User: The target is acyl-CoA dehydrogenase from a Myxococcales bacterium, possibly just one domain: MSSEHDISPLARRCERLADDLLIIASESPALDAPPQVVALYGKLREAVAERTGEAPLFAVPRFGAGGGGTYGELALFAGQLAEVSATHAPG

The starting nanobody, numbered sequentially along its chain, is: QVQLVESGGGLVQAGASLRLSCAASGSISSDASNLMGWYRQAPGKQRELVAAIALESGIINYADSVKGRFTISRDRAKNMVYLQMNSLKPEDTAVYYCNFKSRYRGVFTESWGQGTQVTVSS

The predicted pose of the binder on its target:
């Protein structure tokens, strides 16, 4: 019934990040993501948490200053973030 | 289909600089994930990533061998990507290919340029 075009702008931004990282990870899965990429993931995660609360994000990690992961790991986490964002839109 | 036109290759001495340009034309959706960048292939070697940039987000991926020497940048309005290559070494000698990758709703597409020769003499 509902159109896929009804996802929020935040969910669309999370989906694009996940797809960007998926393409990069196909070439460089074990390479550490630079701080700017980790920061972008973090900004989107916090925006999603503000809408959904932390419970749906229990398996979607938060990274502190100097923390992060590989492109492969961030691609996985960004995909999970996009899924949470798409299924828990504010009502 | 996206078409790619490269320019800027040539023959230079070790330590010199070159700037490669790539213009993308055709159907490019800003809703998609669109990565543009450069691969290179030396004789007898496999084609390898040099640098890529996501056109919308600006996320950049560099190969370790060029980090600190090469800089990739984009002009979003013109769908152009530039590779500034500084401190060139003989091992940078290769054919450099512009590459475009797009992913949208699970569909992946890829386009390649014709390649431009970069030769670095010692």
């Amino acid at each position: 019934m509902s159109s896929e075009h009804d996802i929020s702008p935040l969910a669309r931004r999370c989906e694009r990040l996940a797809d960007d990282l998926l393409i990069i990870a196909s070439e460089s899965p074990a390479l550490d993501a630079p701080p700017q990429v980790v920061a972008l993931y973090g900004k989107l995660r916090e925006a999603v948490a503000e809408r959904t609360g932390e419970a749906p994000l229990f398996a979607v990690p938060r990274f502190g200053a100097g923390g992060g992961g590989t492109y492969g790991e961030l691609a996985l986490f960004a995909g999970q973030l996009a899924e949470v964002s798409a299924t828990h839109a504010p009502g | 289909q996206v078409q790619l036109v490269e320019s800027g290759g040539g023959l230079v001495q070790a330590g010199a600089s070159l700037r490669l340009s790539c213009a993308a034309s055709g159907s490019i959706s800003s809703d998609a994930s669109n990565l543009m960048g450069w691969y290179r292939q030396a004789p007898g070697k496999q084609r390898e990533l040099v640098a890529a940039i996501a056109l919308e987000s600006g996320i950049i991926n560099y190969a370790d061998s060029v980090k600190g020497r090469f800089t990739i940048s984009r002009d979003r309005a013109k769908n152009m990507v530039y590779l500034q290559m500084n401190s060139l070494k003989p091992e940078d000698t290769a054919v450099y290919y512009c590459n475009f990758k797009s992913r949208y709703r699970g569909v992946f597409t890829e386009s390649w340029g014709q390649g431009t020769q970069v030769t670095v003499s010692s």

Advisor: All structures and binding outcomes here come from computation, not measurement.

User: I'm curious whether p.Leu35Val, p.Ala54Asn, p.Asn61Met and p.Arg103Tyr together leave the target bound more firmly than the starting design does.

Advisor: No, far less firmly, by prediction. No reliable complex emerges. In the starting binder, Leu35 rests on target Asp20, Ile23 and Ile24, Ala54 grazes Asp20, Asn61 hydrogen-bonds to Ser28, and Arg103 forms a salt bridge with Asp19. Tyrosine cannot supply that positive charge, though any of these changes could contribute.

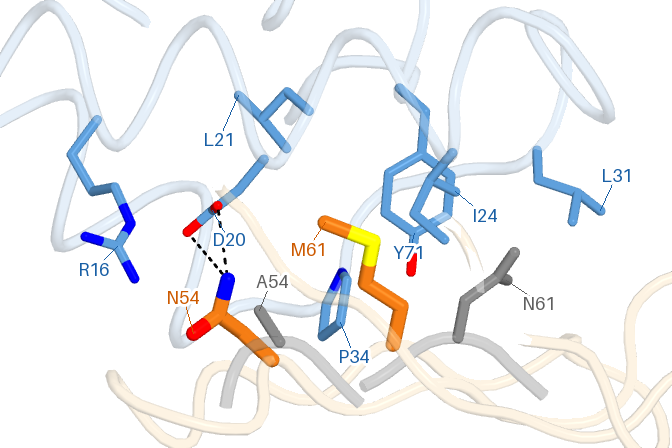
Binder changes p.Asn61Met and p.Ala54Asn near target Asp20, Ile24 and Tyr71, with old side chains gray, new ones orange and target residues blue. Throughout, dashed lines are the polar contacts of just the one model drawn; the discussion ignores those that don't recur across predictions.

User: Would p.Ser30Pro, p.Ala32Asn, p.Leu35Asn and p.Asn61Tyr tighten or loosen the grip?

Advisor: Loosen it, the models suggest. Binder positions 30 and 32 make backbone hydrogen bonds to target Arg16, but Asn35 keeps only Ile23, and Tyr61 touches Ile24 without the bond to Ser28. Binder Ser33 also loses some hold on Asp20. New contacts elsewhere apparently fail to compensate.

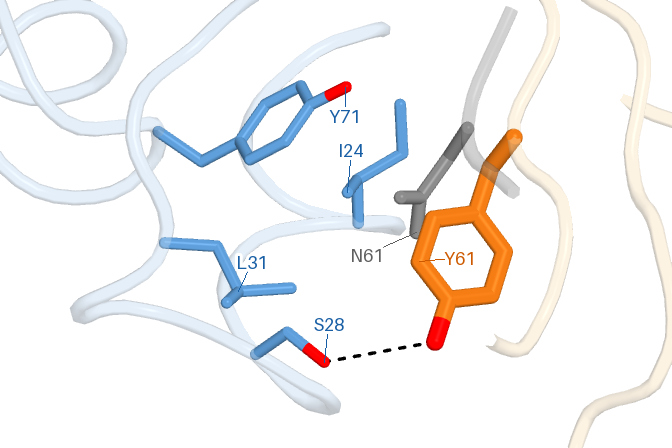
Binder change p.Asn61Tyr near target Ile24 and Ser28.

User: Pick the word for binding with p.Asp31Gln, p.Ser33His, p.Leu35Tyr and p.Ser57Asn: stronger or weaker?

Advisor: Much weaker, as predicted, with no convincing placement. Binder Ser33 in CDR1 and Ser57 in CDR2 both hydrogen-bond to target Asp20 in the starting design. Larger residues there and at 35 may crowd this helix.

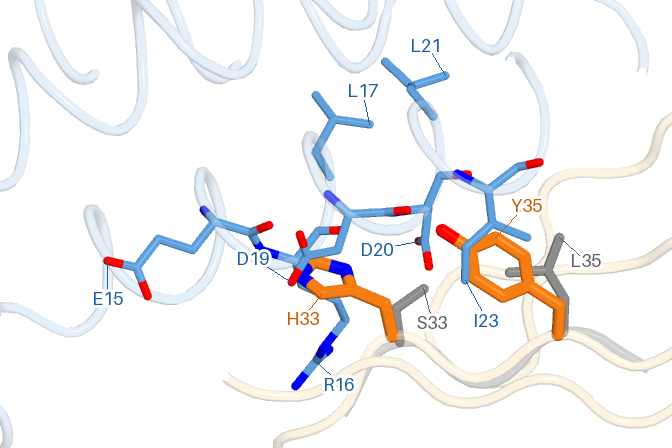
Binder changes p.Ser33His and p.Leu35Tyr, laid onto the earlier pose, near target Asp19, Asp20 and Ile23.

User: With p.Ser30Thr, p.Ser33Arg, p.Arg103Gln and p.Arg105Lys, does the binder become less sticky?

Advisor: Yes, far less sticky in the predictions, which find no dependable pose. Arginine might seem suited to target Asp19 and Asp20, but may not fit where binder Ser33 sits. Gln103 also gives up the charge that pairs with Asp19.

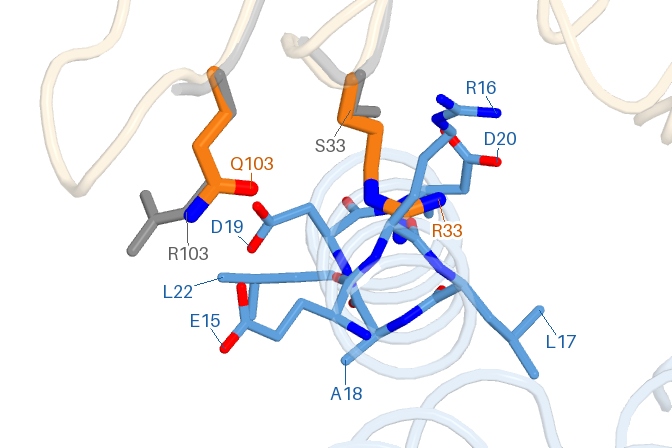
Binder changes p.Ser33Arg and p.Arg103Gln, laid onto the earlier pose, near target Asp19, Asp20 and Leu22.

User: Briefly: p.Asp31Tyr with p.Ser57Thr, and binding?

Advisor: They improve predicted binding, and this becomes the running best. Binder Asp31 only grazes target Arg16, whereas Tyr31 lies against Arg12, a pairing aromatic rings often suit. Thr57 adds a methyl group while keeping the hydrogen bond to Asp20. Either or both may be responsible.

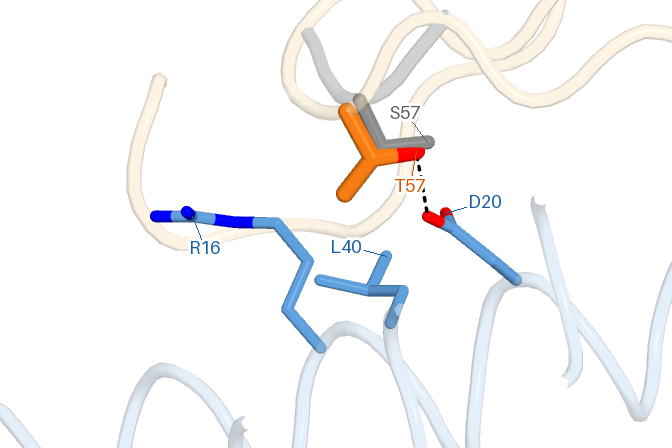
Binder change p.Ser57Thr near target Arg16, Asp20 and Leu40.

User: Say whether adding p.Arg103Val and p.Arg105Pro hurts or helps.

Advisor: It hurts predicted binding badly, leaving no credible complex. Binder Arg103 in CDR3 both pairs with target Asp19 and lies along Leu22 and Ile23, and valine lacks the charge and reach for that. Arg105 touches the target only lightly, but proline could distort the loop.

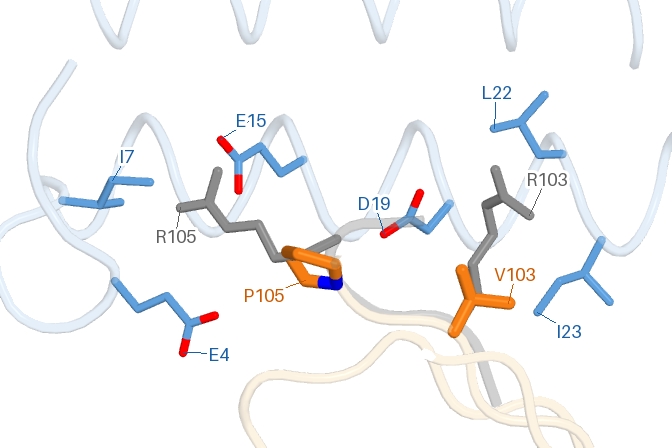
Binder changes p.Arg103Val and p.Arg105Pro, laid onto the earlier pose, near target Glu15, Asp19 and Leu22.

User: Do p.Ser33Glu and p.Arg103Val leave the target bound more firmly than the running best does?

Advisor: No, the computed hold is far weaker, and no pose is trustworthy. The pair removes a positive charge and adds a negative one where the binder faces target Asp19 and Asp20, so repulsion is plausible.

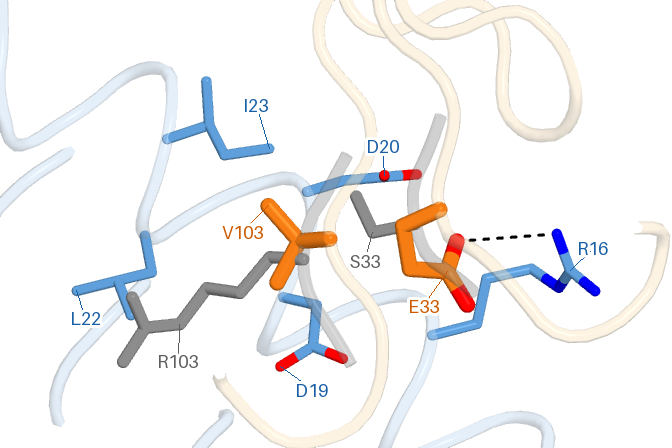
Binder changes p.Ser33Glu and p.Arg103Val near target Asp19, Asp20 and Ile23.

User: Would p.Ser30Tyr and p.Arg103His tighten or loosen the grip?

Advisor: Loosen it greatly, according to the models. Binder Tyr30 keeps the backbone bond to target Arg16, but His103 retains only Ile23, losing Leu22 and the Asp19 salt bridge. Binder Tyr31 also leaves Arg12. Extra contacts with Arg16 seem a poor substitute.

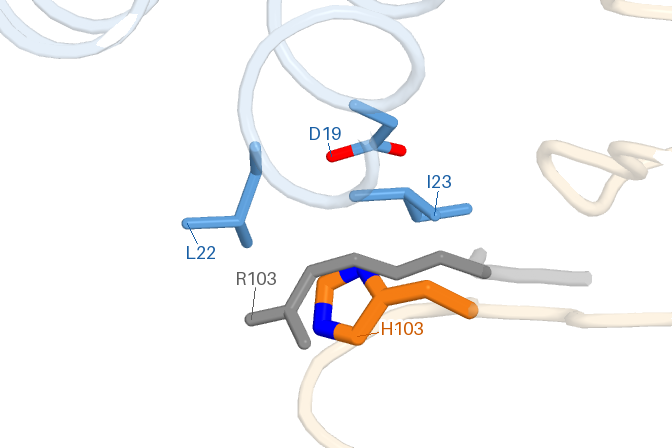
Binder change p.Arg103His near target Asp19, Leu22 and Ile23.

User: Stronger or weaker with p.Tyr31Val and p.Tyr104Arg?

Advisor: Neither; predicted binding is about equal, so the running best stays. Binder position 31 loses target Arg12, and 104 trades packing and a hydrogen bond with Glu4 for a faint touch on Asp19. New contacts from binder Ser33 and Thr57 to Arg16 may offset this. Neither tyrosine looks indispensable.

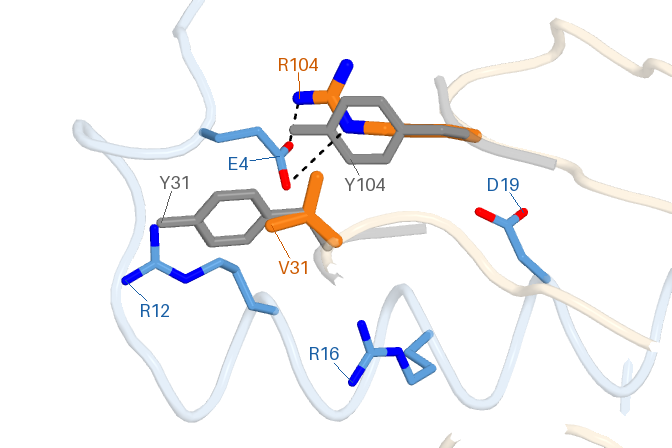
Binder changes p.Tyr104Arg and p.Tyr31Val near target Glu4, Arg12 and Asp19.

User: With p.Tyr31Val, p.Ala32Ser, p.Glu56Gln and p.Tyr104Gly, is the binder less sticky?

Advisor: Yes, it is expected to be much less sticky. The binder again loses target Arg12 and Glu4, while Gln56 still lies against Arg16. With similar losses tolerated last round, contacts explain little. Neutralizing Glu56 beside that arginine, or loosening CDR3 with glycine, might matter.

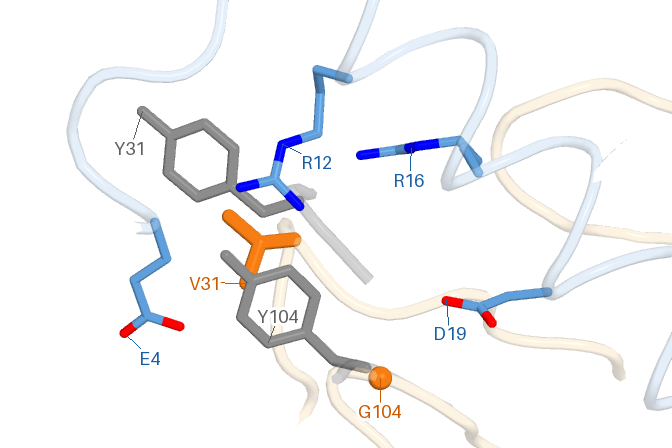
Binder changes p.Tyr31Val and p.Tyr104Gly near target Glu4, Arg12 and Arg16.

User: Briefly: p.Leu35Tyr with p.Thr57Asp, and binding?

Advisor: They sharply impair modelled binding. Binder Tyr35 keeps target Ile23 and Ile24 but loses Asp20. Asp57 replaces a hydrogen bond to Asp20 with a neighboring negative charge, which probably repels it.

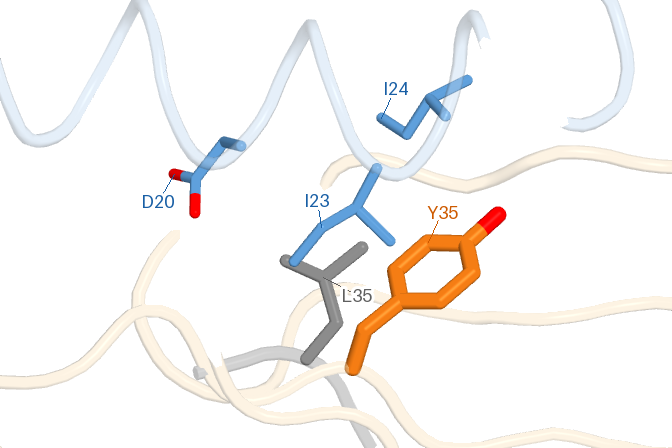
Binder change p.Leu35Tyr near target Asp20, Ile23 and Ile24.

User: Say whether p.Ser33Thr with p.Glu56Leu hurts or helps.

Advisor: It hurts greatly in prediction, with no well-defined complex. Threonine keeps a hydroxyl, but its methyl may not fit where binder Ser33 bonds to both the backbone and side chain of target Asp20. Leu56 also removes the negative charge beside Arg16, so the cause is ambiguous.

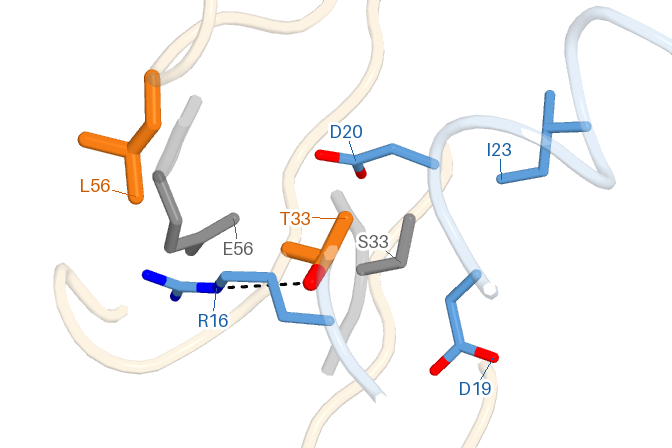
Binder changes p.Ser33Thr and p.Glu56Leu near target Arg16, Asp19 and Asp20.

User: I'd like to know whether p.Tyr31Ile, p.Glu56Gln, p.Tyr104Gly and p.Arg105Gly hold the target more firmly.

Advisor: No, the predicted hold is far less firm. Binder Ile31 gives up target Arg12 for a backbone bond to Arg16, which Gln56 still touches. Gly104 loses Glu4, and Gly105 makes no lasting contact. Adjacent glycines may leave CDR3 too floppy, and the charge at 56 is again missing.

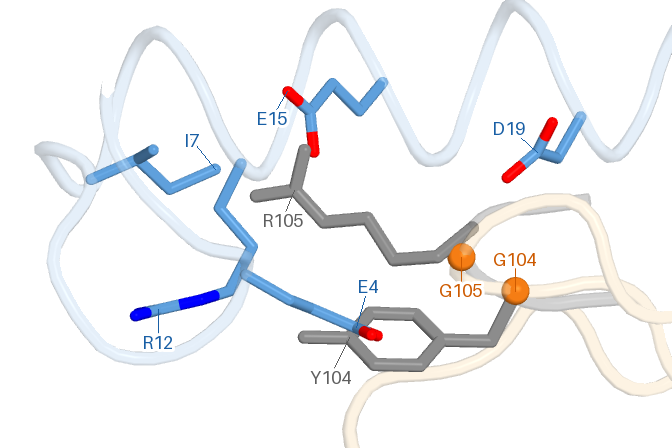
Binder changes p.Arg105Gly and p.Tyr104Gly near target Glu4, Glu15 and Asp19.

User: Would p.Tyr31Ser, p.Ser33Trp, p.Leu35Gly and p.Arg105Asp tighten or loosen the grip?

Advisor: Loosen it severely, the predictions say, with no settled placement. On the binder, Trp33 probably overfills serine's spot, Gly35 has no side chain to cover target Ile23 and Ile24, and Asp105 brings negative charge toward Glu15 and Asp19.

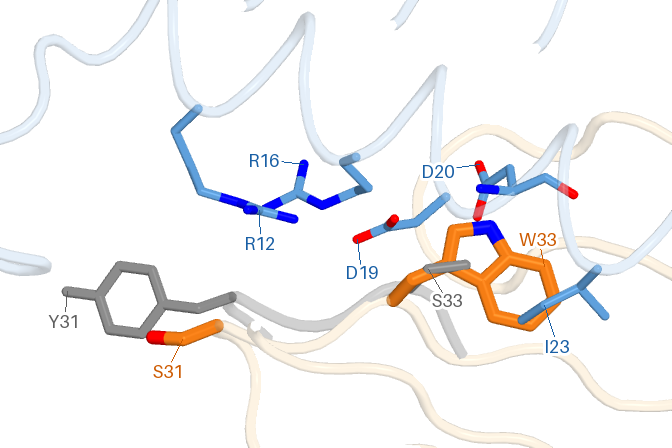
Binder changes p.Ser33Trp and p.Tyr31Ser, laid onto the earlier pose, near target Arg12, Asp19 and Asp20.

User: Stronger or weaker with p.Thr57Arg and p.Ser102Ile?

Advisor: Far weaker, as computed, without a reliable pose. Binder Arg57 complements target Asp20 in charge, but may be too long for threonine's place and too near Arg16. Ile102 adds bulk where serine only brushes Ile23, which could also interfere.

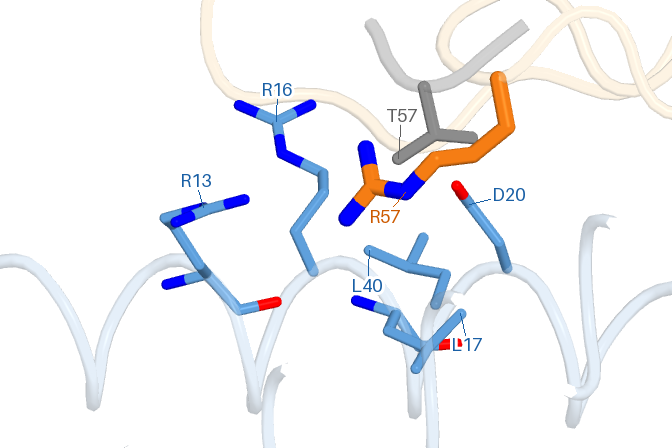
Binder change p.Thr57Arg near target Arg16, Asp20 and Leu40.

User: With p.Ser33Arg, p.Leu35Met, p.Glu56Gly and p.Tyr104Gln, does the binder become less sticky?

Advisor: Yes, far less by prediction, and no convincing complex forms. The changes replace binder side chains that touch target Asp20, Ile23, Arg16 and Glu4. Crowding at 33 is again a suspect, though not isolated.

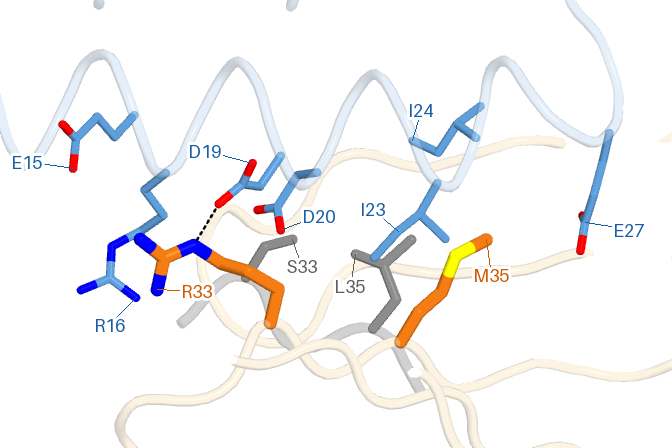
Binder changes p.Ser33Arg and p.Leu35Met near target Asp19, Asp20 and Ile23.

User: Briefly: p.Ser30Arg with p.Ala32Gln, and binding?

Advisor: Essentially no predicted effect, so the running best stays. Binder position 30 bonds to target Arg16 through its backbone, which arginine preserves, and 32 only skims Arg16 either way. These side chains appear to matter little.

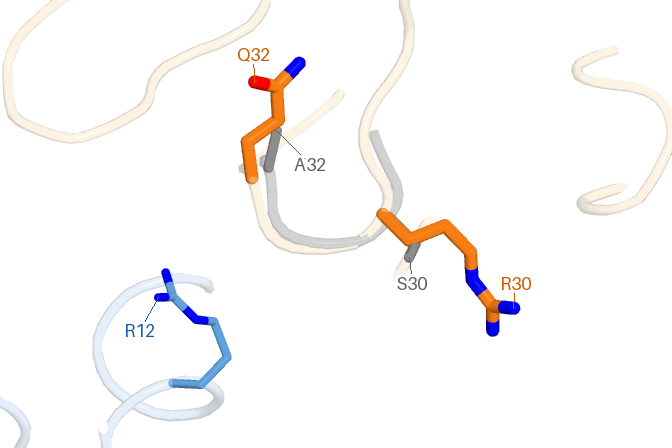
Binder changes p.Ser30Arg and p.Ala32Gln near target Arg12.

User: Say whether p.Ala32Ser, p.Leu35Arg, p.Ala54Phe and p.Phe108Val hurt or help.

Advisor: They help predicted binding and are carried forward. Where binder Ala54 only grazes target Asp20, Phe54 covers Asp20, Ile23 and Ile24, while Arg35 keeps just Ile23. The ring seems to take over Leu35's packing role, though no variant tests it alone. Ser32 still skims Arg16, and position 108 makes no lasting contact. The gain comes despite lost packing from binder Tyr39 to Glu27 and Ile59 to Ile24, and the lost bond from Asn61 to Ser28.

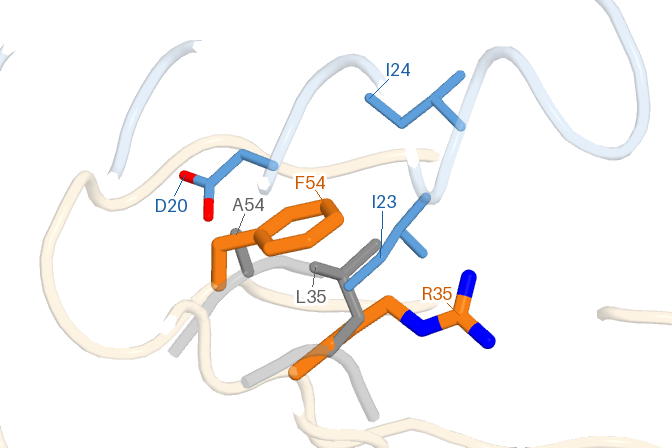
Binder changes p.Leu35Arg and p.Ala54Phe near target Asp20, Ile23 and Ile24.

User: Which design is best overall, and what does this target want?

Advisor: The best carries p.Asp31Tyr, p.Ala32Ser, p.Leu35Arg, p.Ala54Phe, p.Ser57Thr and p.Phe108Val. It is predicted to bind far better than the start, with moderate confidence in its interface: QVQLVESGGGLVQAGASLRLSCAASGSISSYSSNRMGWYRQAPGKQRELVAAIFLETGIINYADSVKGRFTISRDRAKNMVYLQMNSLKPEDTAVYYCNFKSRYRGVVTESWGQGTQVTVSS

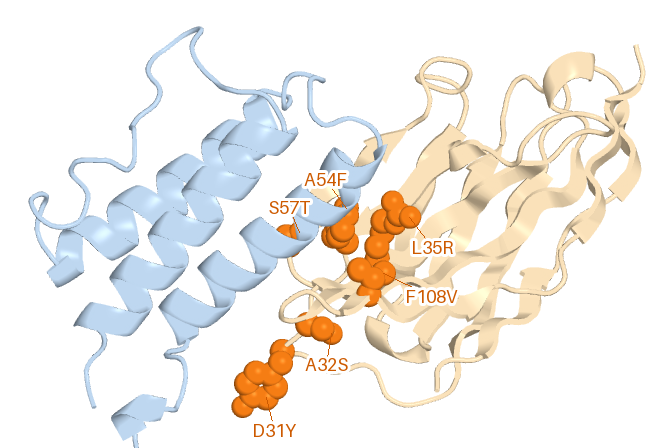
The final complex, target pale blue and binder pale orange, with side chains that differ from the start as orange spheres.

The predictions favor a binder built around the target's helical stretch from Arg12 to Ile24. Target Asp20 takes hydrogen bonds from small hydroxyl residues: serine at binder 33, and threonine or serine at 57. Binder Arg103 pairs with target Asp19 while lying along Leu22 and Ile23, and Arg105 pairs with Glu15.

Nonpolar cover accompanies these bonds, with binder Phe54 over target Ile23 and Ile24, Arg35 and Lys101 against Ile23, and Ile59 on Val37 and Leu40. Binder Glu56 beside target Arg16 looks worth keeping, while positions 30 to 32 allow more variety.

The predictions argue against replacing binder Ser33, Glu56 or Arg103, putting bulk at 57 or negative charge beside the target's aspartates, and adding glycine or proline at 104 or 105. Because the changes always come in groups, each of these preferences remains an inference.